Interviewer: The target is ribosomal protein L11 methyltransferase from Petrotoga olearia, possibly one domain of it: MNVIPGSAFGTGLHSTTKLAAELLRKVDCRGKDVIDIGTGSGILSVLAKKLGANRVCALDNDNLSIEKAEETAILNNVDIEIRLSDLLSVVGENESFDILVSNIVAEVLIQLMKDPKFDKVLKENGFVIFSGIIESKERSIMEQAKEVDLVLKDRTEDGSWIALMFQKKT

The starting minibinder is: MVLKLIVDGKKVRVIPFDGHYYVLIRMDNNNLYVVKVDEGGEKLELLPPRVRREDDKEPNPEEAEEALKIAKKVAKLLKLL

Where do they meet?

Designer: The binder's sheet covers a target helix bearing acidic Glu67, Glu70 and Glu71 and hydrophobic Ile74 and Leu75. A binder loop, Arg50 through Arg53, runs alongside target Asn77 through Ile82. All structures and binding effects here are a prediction model's presumably reasonable guesses, not measurements.

Interviewer: Binder Val2 grazes target Glu71, and Phe17 rests on target Leu75. If we mutate Val2 to Ala and Phe17 to Leu, do we lose affinity?

Designer: Yes, predicted affinity falls, and the starting design remains the incumbent. The variant has no reliable pose. Smaller side chains may cover the helix less well, but neither mutation is isolated.

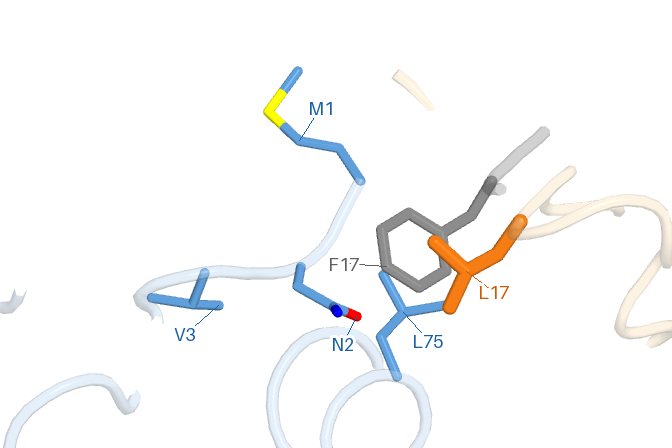
Phe17 to Leu, with the old side chain gray, the new one orange, and target Met1, Asn2, Val3 and Leu75 blue. Dashes in these pictures mark polar contacts in a single prediction; only those that persist from model to model count as bonds in the text.

Interviewer: Binder Arg26 forms a salt bridge with target Glu70. Arg52 forms one with target Glu81 and pairs backbones with Ile80 and Ile82. Is binding worse or better with Arg26 to Lys and Arg52 to Gln?

Designer: Far worse, by prediction, with no dependable placement. Losing charge at 52 or reach at 26 could be responsible.

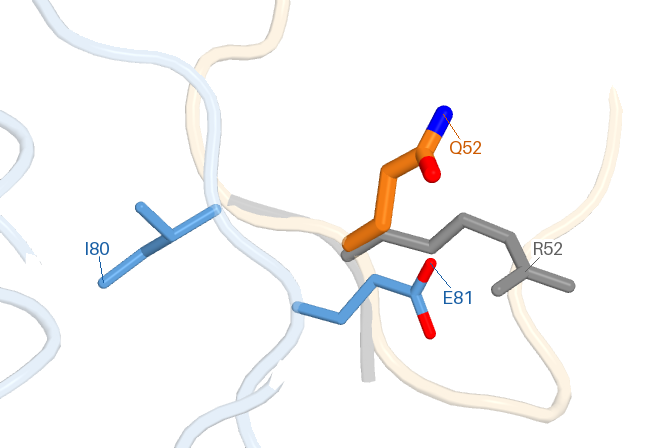
Arg52 to Gln, with target Ile80 and Glu81.

Interviewer: Binder Arg50 hydrogen-bonds to target Asn77, touches Val78, bridges to Asp79 and pairs backbones with Ile80. Its neighbour Val51 touches target Glu70 and Ile82. Would Arg50 to Lys and Val51 to Asp disrupt binding?

Designer: Yes, modelled binding is severely disrupted, and the pose is uncertain. Lysine offers less extensive hydrogen bonding than arginine, and aspartate may be repelled by target Glu70.

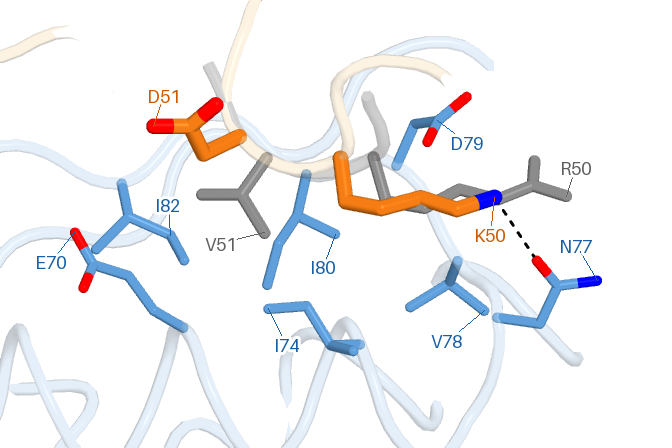
Arg50 to Lys and Val51 to Asp, with target Glu70, Asn77, Asp79 and Ile82.

Interviewer: Binder Leu24 lies against target Ile74, and Arg53 bridges to target Glu70. I'm curious whether Leu24 to Val and Arg53 to Lys, with Arg50 to Trp and Val51 to Ile, hold the target more firmly than the incumbent does.

Designer: No, less firmly in the prediction. Val24 and Ile51 touch target Ile74, Trp50 only brushes target Asp79, and Lys53 moves to target Arg83. Binder Tyr22 and Leu32 gain packing, but Arg52 loses its backbone bonds, suggesting that the loop has slipped.

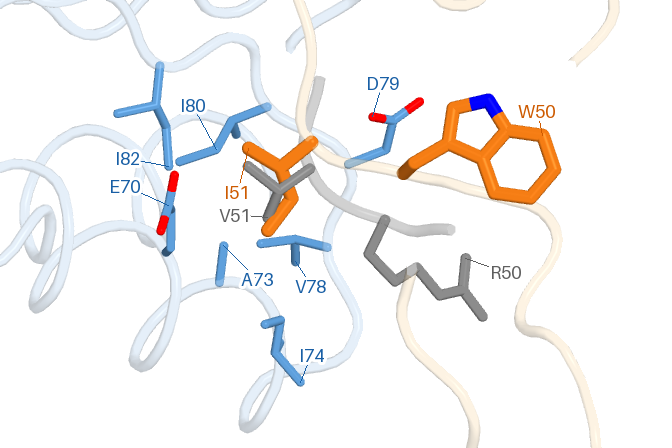
Arg50 to Trp and Val51 to Ile, with target Glu70, Ile74, Asp79 and Ile82.

Interviewer: Binder Arg13 bridges to target Glu70 and Glu71 and hydrogen-bonds to Glu67's backbone. Does Arg13 to Ser, with Arg26 to Ile, Arg50 to Glu and Arg53 to Ile, weaken binding?

Designer: Yes, greatly, as computed, and no credible pose emerges. All four arginines pair with target acids, so removing them and adding a negative charge probably spoils the electrostatic match.

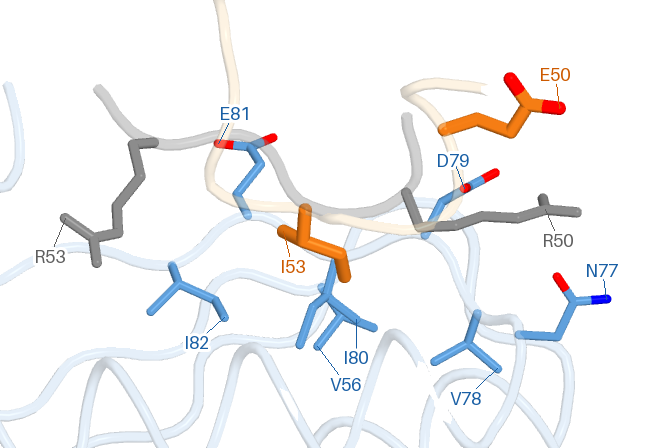
Arg50 to Glu and Arg53 to Ile, laid onto the earlier design's pose, with target Val56 and Asn77 through Ile82.

Interviewer: Binder Phe17 touches target Leu75, and Glu54 skims target Ile82, Arg83 and Val90. Binder Asp18 and Ile25 make no lasting contact. Assume Phe17 to His, Asp18 to Glu, Ile25 to Val and Glu54 to Gln. Is binding predicted to drop?

Designer: No, it's predicted to rise, and this variant becomes the incumbent. His17 still touches target Leu75, while Gln54 settles against target Arg83 and Val90, hydrogen-bonding to the latter's backbone. An amide can donate a hydrogen bond where a carboxylate cannot, which may help, though the four mutations cannot be separated.

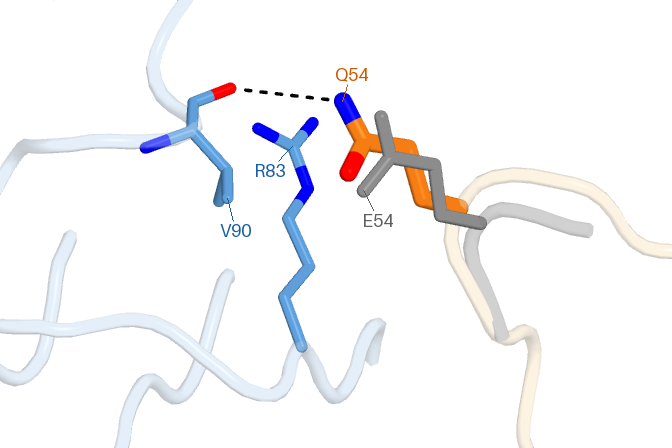
Glu54 to Gln, with target Arg83 and Val90.

Interviewer: Binder Ile15 sits against target Glu71 and Leu75. If we mutate Ile15 to Val and Arg50 to Asn, do we lose affinity?

Designer: Yes, expected affinity falls. Val15 keeps both contacts. Asn50 hydrogen-bonds to the target backbone at Val78 and Ile80 and touches Asp79, but makes no salt bridge, which may be the cost.

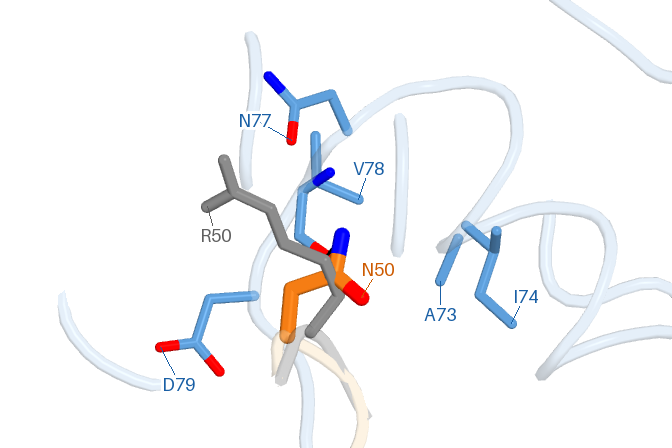
Arg50 to Asn, with target Asn77, Val78 and Asp79.

Interviewer: Binder Leu3 has no regular partner, and Pro49 just reaches target Asp79. Is binding worse or better with Leu3 to Arg and Pro49 to Ile?

Designer: Better, as modelled, so both carry forward. Arg3 makes no steady contact and Ile49 still only skims target Asp79, so the contacts don't explain the gain.

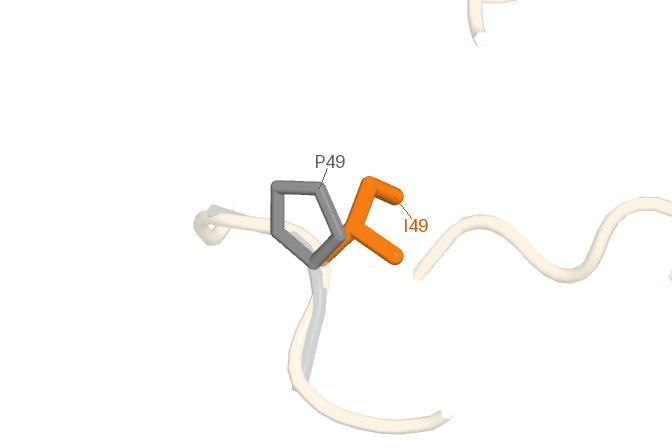
Pro49 to Ile, with no target residue near enough to draw.

Interviewer: Binder Leu32 lightly touches target Glu70 and Ile74, and Arg50 still bridges to target Asp79. Would Leu32 to Glu and Arg50 to Ile disrupt binding?

Designer: Yes, predicted binding suffers badly, with no trustworthy pose. Isoleucine cannot form that bridge, and Glu32 may be repelled by target Glu70.

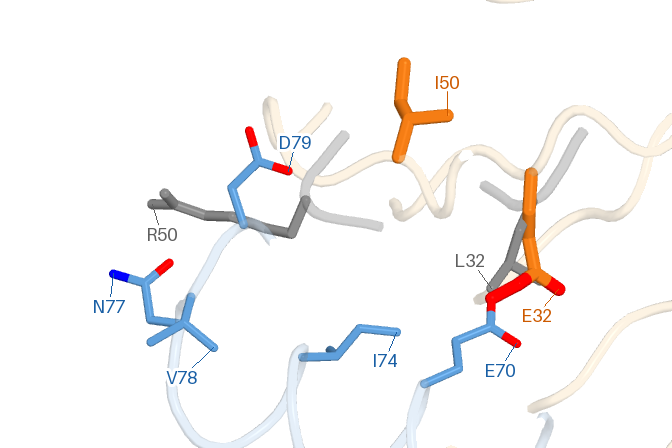
Arg50 to Ile and Leu32 to Glu, with target Glu70, Ile74 and Asp79.

Interviewer: Binder Arg13 engages target Glu67, Glu70 and Glu71, while Arg52 now makes only its backbone bonds. I wonder whether Arg13 to His and Arg52 to Ile give a firmer hold.

Designer: No, the computed hold is much weaker. Ile52 keeps the backbone bonds, but His13 reaches only target Glu71, with a hydrogen bond and packing. The lost salt bridges likely outweigh new packing by His17 on target Asn2 and Arg53 on target Glu70.

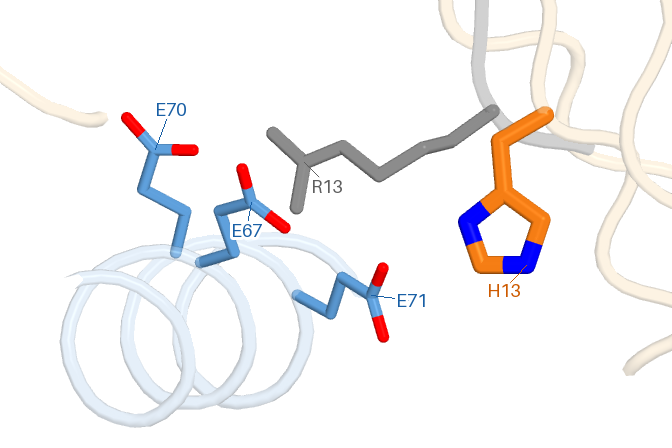
Arg13 to His, with target Glu67, Glu70 and Glu71.

Interviewer: Binder Val51 now touches target Ile74 as well as Glu70 and Ile82. Does Val51 to Ala, with Arg26 to Lys, Arg50 to Phe and Arg52 to Gln, weaken binding?

Designer: Yes, sharply, in the prediction, and the pose shifts. Lys26 still bridges to target Glu70 and Ala51 touches target Ile82, but Phe50 and Gln52 make only glancing contact. Binder Arg53 loses its bridge, and Ile15 and Tyr22 leave target Leu75. The loop seems to help position the whole sheet.

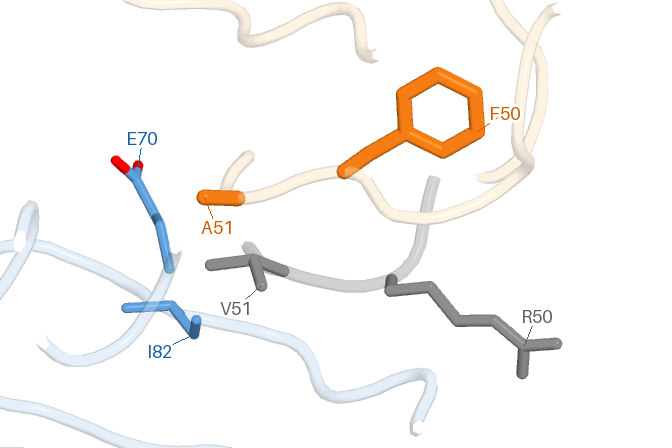
Arg50 to Phe and Val51 to Ala, with the old binder laid onto the new pose, beside target Glu70 and Ile82.

Interviewer: Binder Tyr22 covers target Leu75, and Arg26 pairs with target Glu70. Assume Tyr22 to Glu and Arg26 to Lys. Is binding predicted to drop?

Designer: Yes, it's predicted to drop steeply, leaving the pose unresolved. A carboxylate probably makes a poor partner for leucine, though the lysine may contribute too.

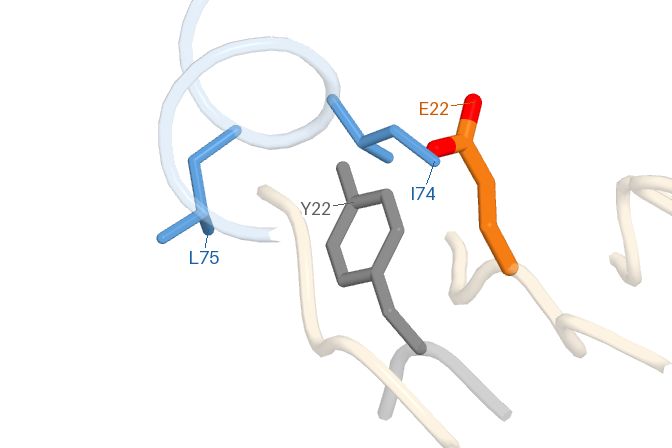
Tyr22 to Glu, with target Ile74 and Leu75.

Interviewer: Binder Leu24 presses on target Ile74, which Leu32 also brushes. If we mutate Leu24 to Gly and Leu32 to Ser, do we lose affinity?

Designer: Yes, predicted affinity plunges, with no convincing placement. The pair likely strips hydrophobic cover from target Ile74, and glycine may also loosen the binder's strand.

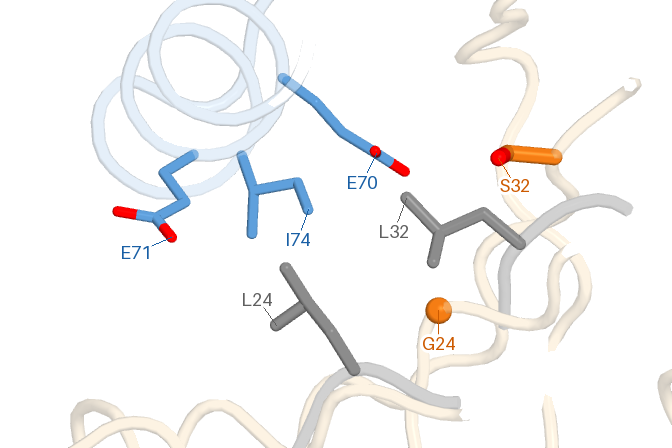
Leu32 to Ser and Leu24 to Gly, with target Glu70, Glu71 and Ile74.

Interviewer: Binder Arg50 and Arg52 both bond to the target's backbone, and Arg50 also engages target Asn77 through Asp79. Is binding worse or better with Arg50 to Val and Arg52 to Lys?

Designer: Far worse, as modelled. The backbone bonds survive, but Val50's side chain meets target Ile74 instead. Backbone pairing alone appears insufficient.

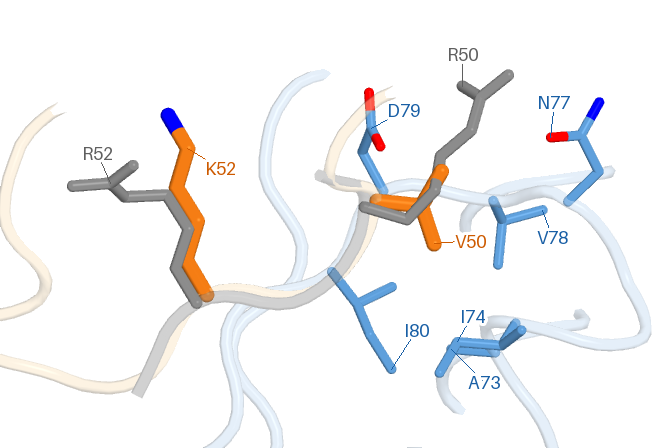
Arg50 to Val and Arg52 to Lys, with target Ile74 and Asn77 through Ile80.

Interviewer: Binder Lys4 bridges to target Glu67, and Ile15 contacts target Glu71 and Leu75. Would Lys4 to Arg and Ile15 to Val disrupt binding?

Designer: No, they enhance predicted binding, and both join the incumbent. Each keeps the same partners, so the contacts offer no explanation. Val15 is evidently tolerated, which points toward Asn50 in the earlier variant that combined them.

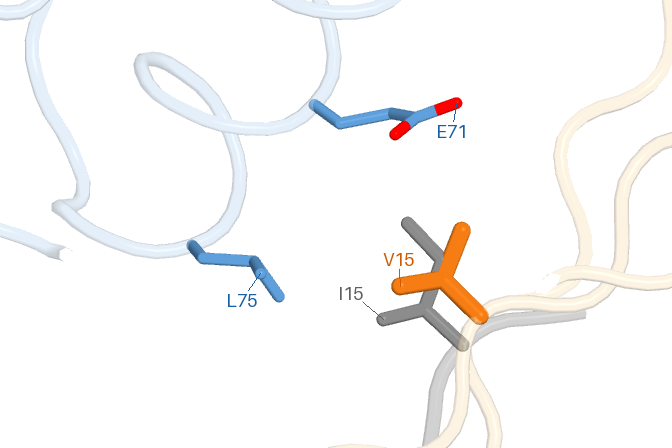
Ile15 to Val, with target Glu71 and Leu75.

Interviewer: Binder Val2 skims target Glu71, and Arg50 spans target Asn77 through Ile80. I'm curious whether Val2 to Thr and Arg50 to Pro leave the target bound more firmly.

Designer: No, far less firmly, by prediction. Thr2 gains a hydrogen bond to target Glu71. Pro50 touches target Ile74 and keeps the backbone bond, but gives up target Asn77 through Asp79, plausibly the larger effect. Binder Leu32 and Gln54 also lose packing.

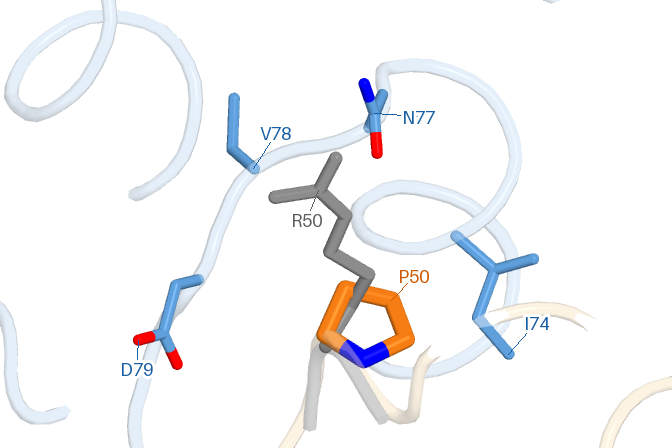
Arg50 to Pro, with target Ile74, Asn77, Val78 and Asp79.

Interviewer: Binder Arg4 bridges to target Glu67, while binder Leu81 has no steady partner. Assume Arg4 to Lys and Leu81 to Gln. Is binding predicted to drop?

Designer: No, it's predicted to stay about level, and the incumbent stands. Lys4 keeps the bridge, so either positive residue seems adequate. Binder Val2, His17 and Ile49 gain contacts, perhaps offsetting losses at Leu32 and Arg50, including the bridge to target Asp79.

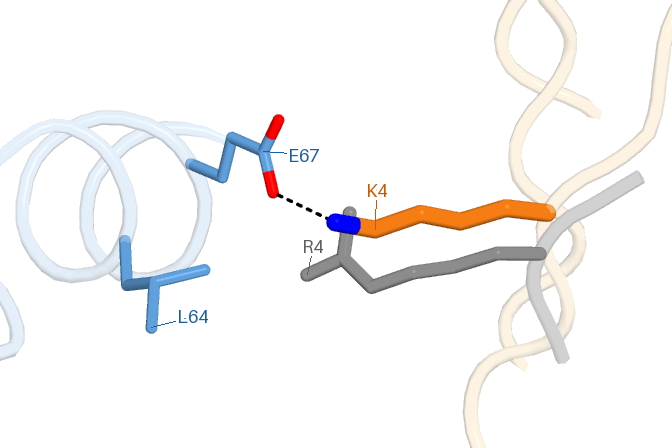
Arg4 to Lys, with target Leu64 and Glu67.

Interviewer: Which design comes out best?

Designer: The incumbent, predicted to bind far better than the start, with a confidently modelled interface: MVRRLIVDGKKVRVVPHEGHYYVLVRMDNNNLYVVKVDEGGEKLELLPIRVRRQDDKEPNPEEAEEALKIAKKVAKLLKLL

It carries Leu3 to Arg, Lys4 to Arg, Ile15 to Val, Phe17 to His, Asp18 to Glu, Ile25 to Val, Pro49 to Ile and Glu54 to Gln.

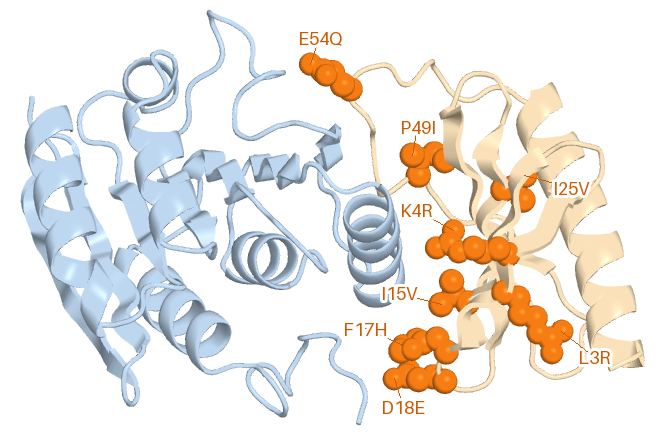
The final complex, with the target pale blue, the binder pale orange and side chains that differ from the start as orange spheres.

Interviewer: What does this target want from a binder?

Designer: The predictions favor positive charge facing its acidic helix: arginine at binder positions 13, 26 and 53, and arginine or lysine at 4. They favor uncharged packing over target Ile74 and Leu75, supplied by binder Val15, His17, Tyr22, Leu24 and Val34.

In the binder's loop, they favor Arg50 reaching target Asn77 through Asp79, hydrophobic Val51, Arg52 paired with the target's backbone, and possibly Gln54 against target Val90. Every variant replacing Arg50 fares worse, though each carries other mutations too. The predictions argue against acids at binder positions 22, 32, 50 and 51, against stripping the cover from target Ile74, and against trading salt bridges for extra packing.